The target is a DUF995 domain-containing protein from Rhodobacterales. The site is a stretch of strands and adjoining loops, with aromatic, polar and charged side chains.

Target sequence: MRRWAMVCGLIAGLAGPVAAEDWQALDAAAILQALTGRSLAYEDGARQDFRDGGGTTYRAGAGESEGRWRAESGRYCSVWPPSERWSCYALERDTETGRLRFVGSAGDITVGAYQEK

The starting design, a 74-residue minibinder: GYYYFNYYYYENMSLETMLTAMAQIINEVPDKEKKEKLKKAFDKLEDEYGTDPSKEERKEIMKKFEEKVKEILQ

Co-folded model of the target and the binder:
């Protein structure tokens, strides 16, 4: 049993307090800037890209789905055909890490981090 | 398929994950008449539960949708 001291030394070298998360709500213009042309990786392993013109692809497991997205009235909204119903979320950015979270009206939260396509 | 049965046991399935899983199943059905029946089942579930179901309601939706898939595609 060896080499724990080097790992402990690195951990003990952290200076200052742990950075607090600071989630700021995005308005419609900020949502467009945050998502257009970008890809997110979600904590459950799903991935999603957001394209100019309102297309979006959601990938989970071996499957993918094509939908539409838009920003309106301080909310991100998406629709997934054959459904015609739009679902809308608050979109917030963590000012410390740049992560995004989608907050449903039932209070559920989905966190995503930016990723290359 | 294997993918949507895993959602039966997940406690934290997101709304977008649920919606896209059902959409994918429907969109891969080649028979137009069966596809339309599944689309109507999905629409009826959205009528019953709304567009922002709770985590417990999502489990119920997925169970009911899987039962409908079995019924229509057998």
């Amino acid at each position: 049993m060896r080499r724990w001291a080097m790992v402990c030394g690195l951990i003990a070298g952290l200076a200052g307090p742990v950075a607090a998360e600071d989630w700021q709500a995005l308005d419609a213009a900020a949502i467009l800037q945050a998502l257009t042309g970008r890809s997110l990786a979600y904590e459950d392993g799903a991935r999603q890209d957001f394209r100019d013109g309102g297309g979006t692809t959601y990938r989970a497991g071996a499957g993918e789905s094509e939908g539409r997205w838009r920003a309106e009235s301080g909310r991100y909204c998406s629709v997934w055909p054959p459904s015609e119903r739009w679902s809308c979320y608050a979109l917030e950015r963590d000012t410390e890490t740049g992560r995004l979270r989608f907050v449903g009206s039932a209070g559920d939260i989905t966190v995503g981090a930016y990723q290359e396509k | 398929g294997y993918y949507y049965f895993n959602y039966y046991y997940y406690e934290n399935m997101s709304l977008e994950t649920m919606l896209t899983a059902m959409a994918q199943i429907i969109n891969e059905v080649p028979d137009k008449e069966k596809k339309e029946k599944l689309k109507k089942a999905f629409d009826k579930l959205e009528d019953e539960y709304g567009t922002d179901p709770s985590k417990e309601e999502r489990k119920e939706i997925m169970k009911k949708f899987e039962e409908k898939v079995k019924e229509i595609l057998q």

All structures and binding outcomes here are computed, with no experiment behind them. Each trial modifies the parent, the best design so far.

Binder Ala23 grazes target Trp80, Pro81 and Pro82, while Asp52 hydrogen-bonds to target Ser105 and Ala106. Is A23L with D52A affinity-enhancing, affinity-reducing or neutral? Strongly affinity-reducing, by prediction, and no reliable pose emerges. Crowding by leucine or the loss of aspartate's bonds could be responsible.

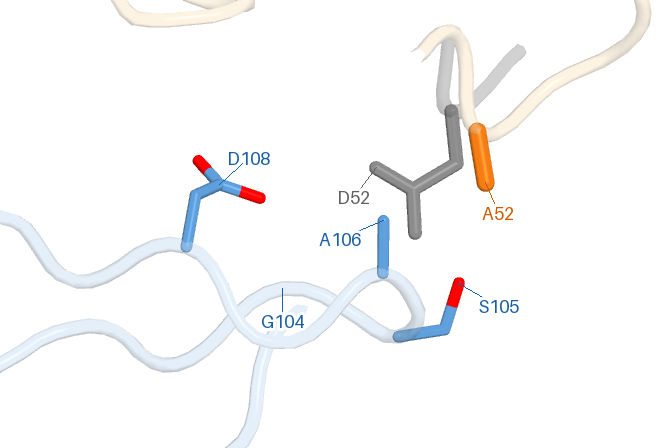
D52A overlaid on the parent's pose near target Ser105 and Ala106, with the old side chain gray, the new orange and target residues blue. Dashes in these pictures mark polar contacts in a single prediction; the text counts only contacts that most of the models share.

Gln24, in the binder's first helix, rests against target Gly63. How would Q24A change the interaction? It likely wouldn't, according to the prediction, so the parent stays. Alanine brushes target Glu64 and Ser65, and the longer side chain seems dispensable.

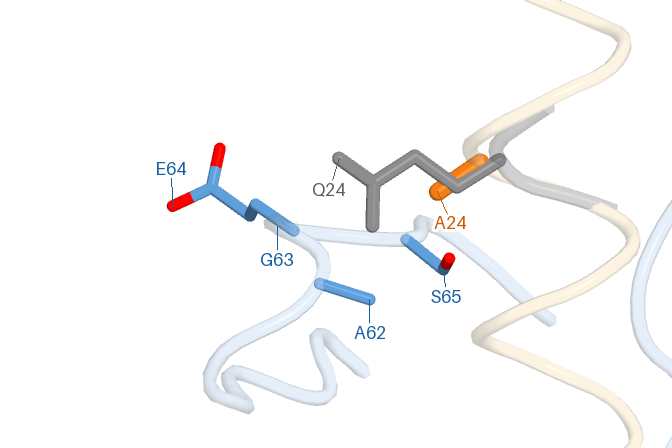
Q24A beside target Gly63, Glu64 and Ser65.

Binder Glu16 hydrogen-bonds to target Gln48, Tyr76, Ser78 and Tyr89, and Thr20, one turn along, nestles against target Tyr58, Ser65 and Trp80. Does the E16W, T20E variant bind more tightly or more loosely? Far more loosely, as modelled, with no dependable placement. Tryptophan probably cannot reproduce that polar network, and glutamate may bury a charge among aromatic rings.

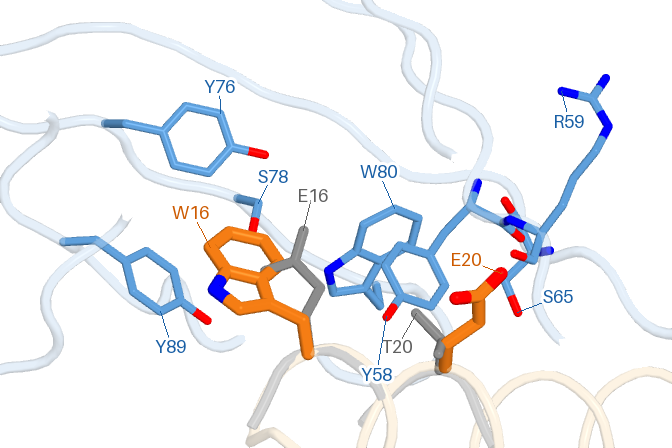
E16W and T20E overlaid on the parent's pose near target Tyr58, Tyr76 and Trp80.

Return to binder Ala23, beside the target's prolines, and Gln24, against target Gly63. Does A23L with Q24K make a weaker binder? Yes, a much weaker one is predicted, and its pose is uncertain. Two poor variants now share Leu23, which suggests limited room without isolating the cause.

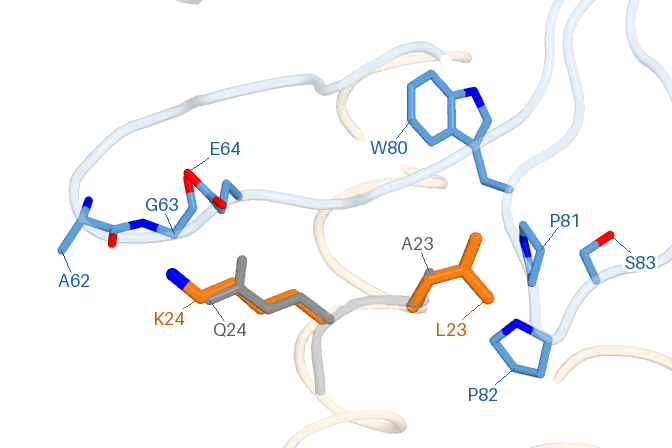
Q24K and A23L overlaid on the parent's pose near target Gly63, Trp80 and Pro82.

Unlike Gln24 on target Gly63, binder Glu28 and Ser54 have no steady partners. Do Q24A, E28N and S54D together improve or spoil binding? They improve predicted binding, and all three enter the parent. Ala24 skims target Glu64 and Ser65, Asp54 skims target Ala106 and Asp108, and Asn28 stays free. Such faint contacts do not explain the gain.

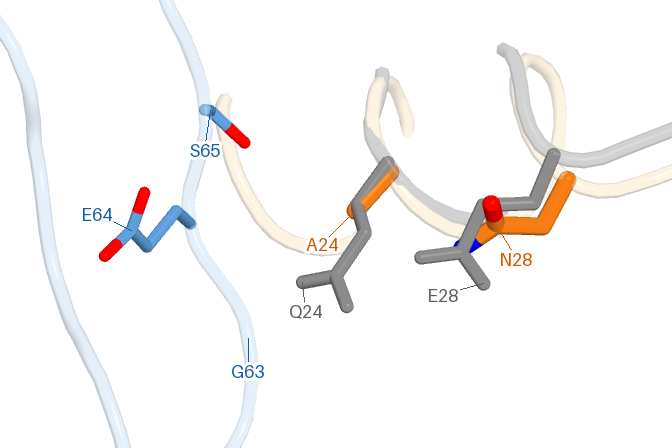
Q24A and E28N with target Gly63, Glu64 and Ser65.

In the binder's second helix, Lys32 has no lasting contact, while Asp43 forms a salt bridge with target Arg85. Where does K32E with D43E land relative to the parent? On par in the computation, and it is not kept. Neither glutamate engages the target, but binder Glu46 gains a backbone hydrogen bond with Arg85, perhaps compensating.

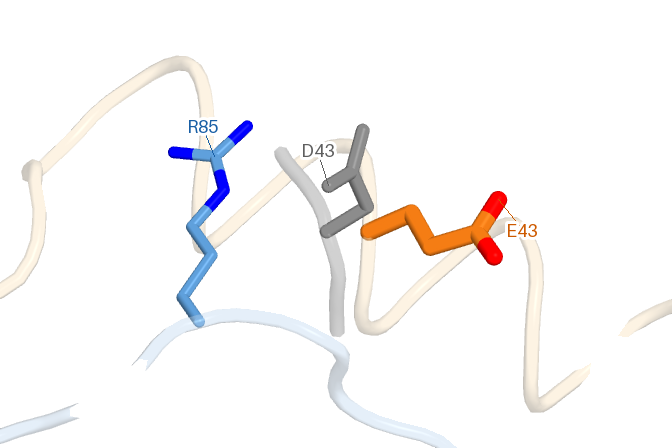
D43E with target Arg85.

Binder Leu15 lies against target Tyr89, Thr17 hydrogen-bonds to target Asp44 and Tyr58, and Ala23 borders the target's prolines. How should we classify L15H, T17I and A23M together? As sharply reducing predicted affinity. No trustworthy pose remains, and lost hydrophobic packing, lost hydroxyl bonds and crowding are all plausible causes.

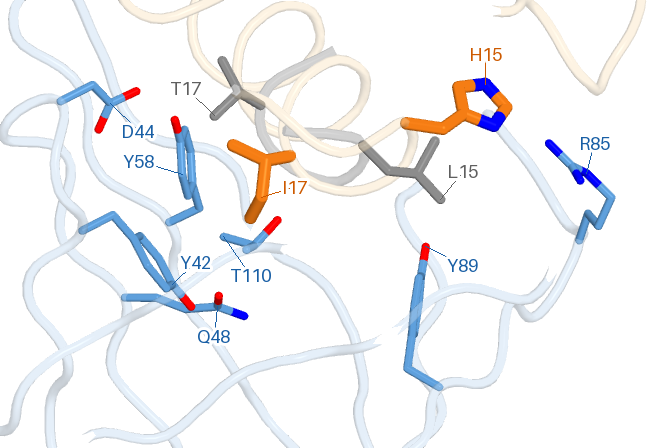
T17I and L15H with target Asp44, Tyr58 and Tyr89.

Binder Leu19 lightly meets target Trp80 and Ser87, and Thr20 sits against target Tyr58, Ser65 and Trp80. What would L19Q with T20F do to the interaction? It would greatly weaken the modelled interaction, leaving the pose unresolved. Phenylalanine may be too large for threonine's niche, or glutamine too polar beside the target's tryptophan.

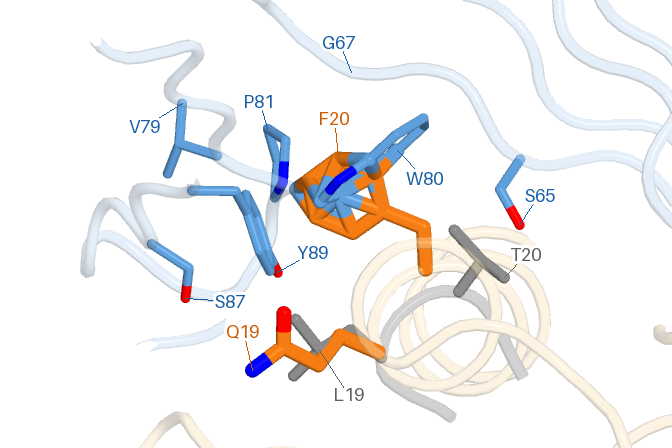
T20F and L19Q with target Ser65, Trp80 and Ser87.

In the binder's loops, Tyr8 has no steady partner and Asp54 grazes target Ala106 and Asp108. Is binding tighter or looser with Y8V and D54S? Tighter, by prediction, so the parent takes Val8 and recovers Ser54. Neither holds the target, but binder Glu16 now presses on target Tyr76 and Tyr89, and Ala24 on target Gly63. The benefit may be indirect.

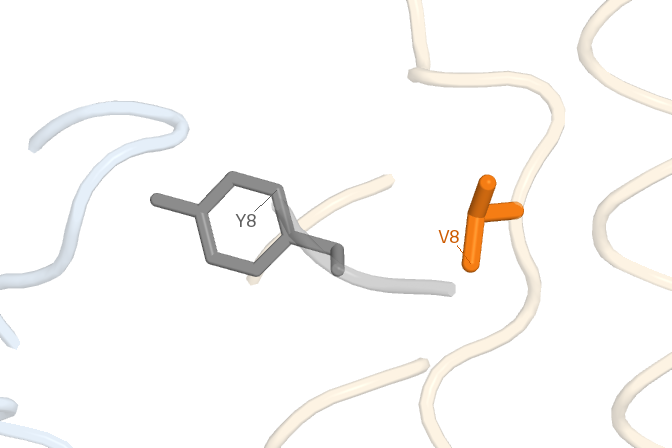
Y8V with the old binder overlaid on the new pose and no target residue close enough to draw.

Binder Leu15 now leans on target Ser87 and Tyr89, and Ala23 still brushes the target's prolines. Is a binder carrying L15Y and A23G weaker? Yes, far weaker in the prediction. Tyr15 makes only glancing contact with target Ser87, Tyr89 and Asp108, as does Gly23 with the prolines. The ring may fit poorly, or glycine may loosen the helix.

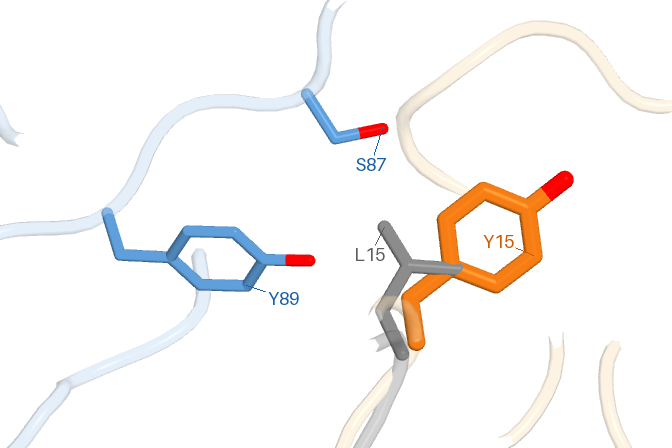
L15Y beside target Ser87 and Tyr89.

Binder Glu16 hydrogen-bonds to target Tyr76, Ser78 and Trp80, and Asp47 pairs with target Arg85. Does E16K with D47F tend to help or spoil binding? It tends to spoil computed binding. Lys16 bonds to target Tyr42 and Gln48 instead, Phe47 forfeits the salt bridge, and binder Thr20 loses target Ser65. Lysine, which cannot accept hydrogen bonds at its charged tip, probably suits the original network poorly, though either substitution could contribute.

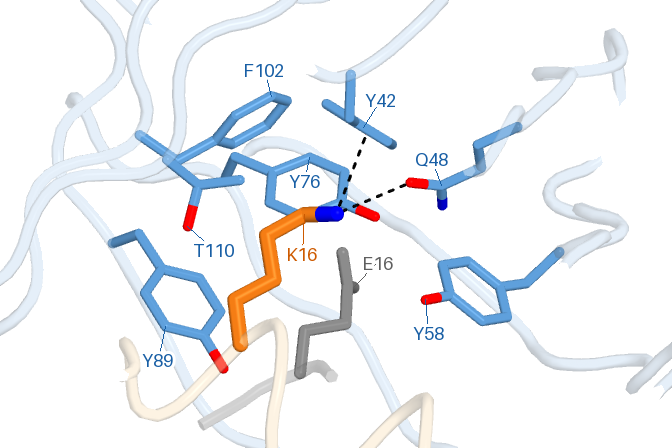
E16K among target Tyr42, Gln48, Tyr76 and Tyr89.

Lys55, in the binder's third helix, lies along target Ala106 and Asp108. Where does K55M land? Above the parent in predicted binding, and it is carried forward. Methionine retains the Ala106 contact, while binder Asn12 gains packing against target Asp108 and a hydrogen bond to the backbone of target Ile109. An uncharged chain may let this edge settle better.

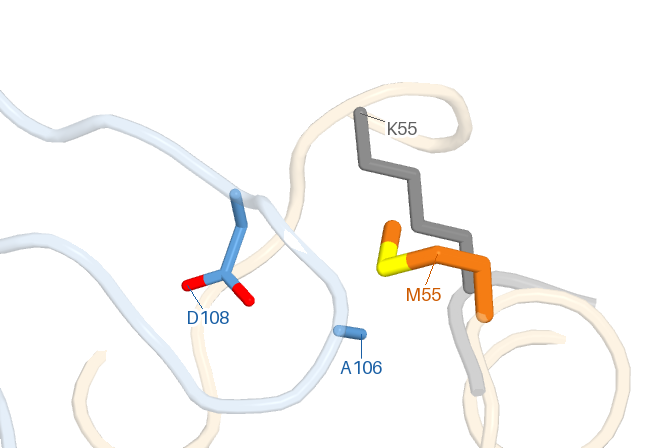
K55M beside target Ala106 and Asp108.

Binder Ala23 just reaches target Ser65, Pro81 and Pro82. Does A23G alone enhance affinity, reduce it or prove neutral? It is predicted to be neutral, and alanine stays. Glycine keeps the same light contacts, which points toward L15Y as the earlier problem, although the parent has since changed.

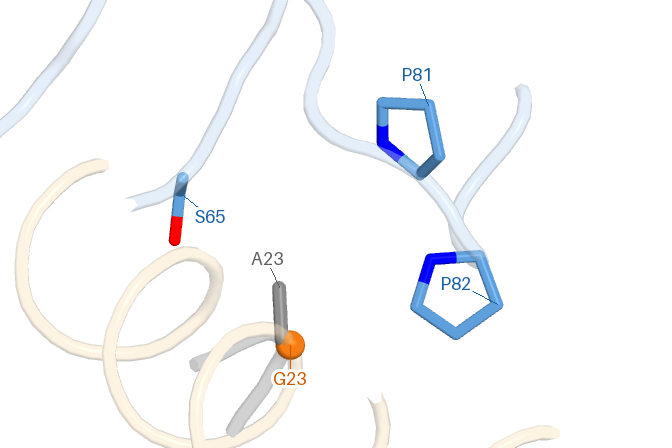
A23G beside target Ser65, Pro81 and Pro82.

Binder Tyr9 has no stable contact, whereas Glu16 bonds to target Tyr76, Ser78 and Trp80. How would Y9D with E16Q change the interaction? It would strengthen it, as modelled, and both join the parent. Gln16 keeps those bonds and adds one to target Gln48. Asp9 stays unengaged, but binder Tyr7 settles onto target Ala60, Gly61 and Ala62. An amide both donates and accepts hydrogen bonds, which may suit this pocket, yet neither substitution is tested alone.

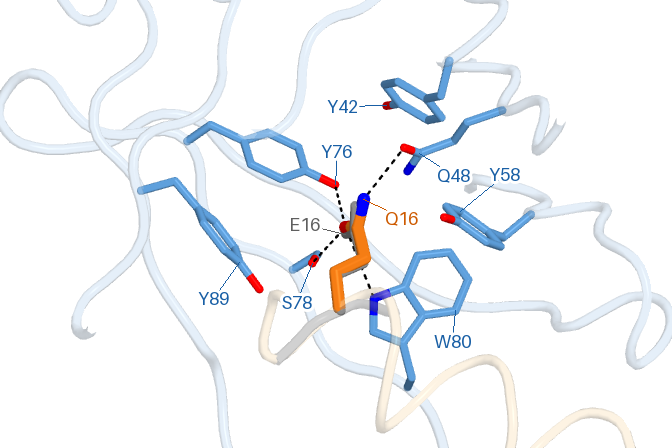
E16Q among target Gln48, Tyr76, Ser78 and Trp80.

Binder Ala21 grazes target Ala62. Does the A21M variant hold more tightly or more loosely? Neither; it is expected to bind about as well, and is set aside. Methionine also only grazes Ala62, so its extra bulk apparently finds little to grip.

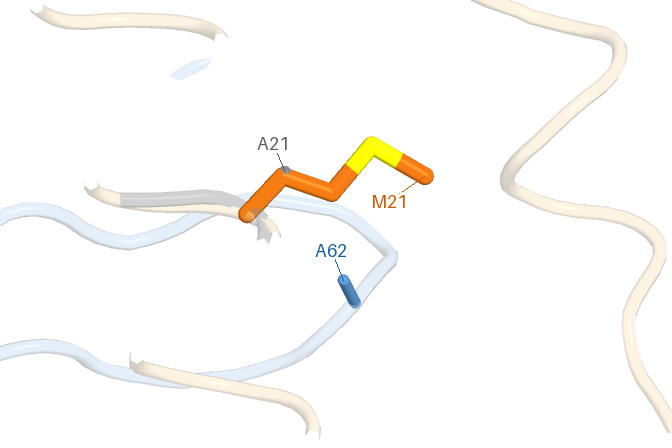
A21M beside target Ala62.

Binder Tyr7 covers target Ala60 through Ala62, and Thr20 fits against target Tyr58, Ser65 and Trp80. Do Y7D and T20R make a weaker binder? Yes, predicted binding falls steeply. Asp7 lets go of the target loop, while Arg20 leaves Ser65 and bonds to target Tyr42 and Gln48. New hydrogen bonds apparently cannot offset the disturbed packing.

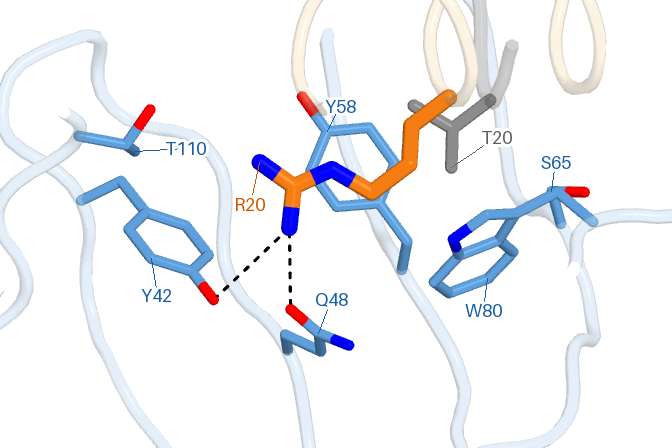
T20R among target Tyr42, Gln48, Tyr58 and Trp80.

Binder Tyr4 skims target Gly61 and Ala62, and Phe42 rests on target Pro82 and Ser83. Does Y4W with F42S improve or spoil binding? It spoils it in the prediction, so the parent stands. Trp4 lies against Ala62, but Ser42 has no steady contact. Losing the ring against the target's proline is a likely, though unisolated, cause.

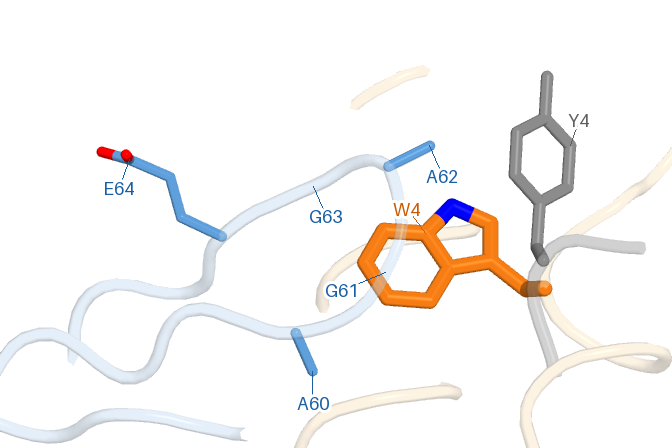
Y4W near target Gly61, Ala62 and Gly63.

The best design carries Y8V, Y9D, E16Q, Q24A, E28N and K55M. Its modelled interface is confident, and its predicted binding is far better than that of the start.

Final sequence: GYYYFNYVDYENMSLQTMLTAMAAIINNVPDKEKKEKLKKAFDKLEDEYGTDPSMEERKEIMKKFEEKVKEILQ

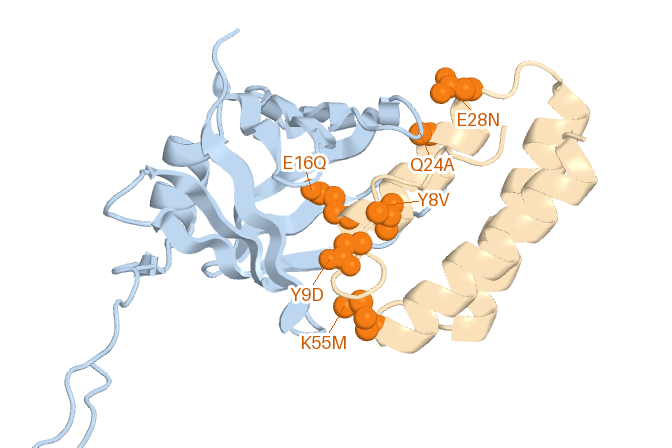
The final complex, with the target pale blue, the binder pale orange and side chains that differ from the start as orange spheres.

What, then, does this target want? The predictions favor a helix that places glutamine at binder position 16 among target Gln48, Tyr76, Ser78 and Trp80, and a compact threonine at 20 against target Tyr58, Ser65 and Trp80. Leucines at binder positions 15 and 19 flank this core, with alanine or glycine at 23, and alanine sufficing at 24.

Around the core, the favored binder lays Tyr7 on the target's Ala60 loop and Phe42 on target Pro82. Its Asp52 bonds to target Ser105, while its Met55 and Arg58 meet target Asp108. The predictions argue against tryptophan or lysine at binder position 16, bulky or charged residues at 20, large ones at 23, rings at 15, and stripping the aromatics from 7 or 42, although each of these warnings rests on substitutions made in combination.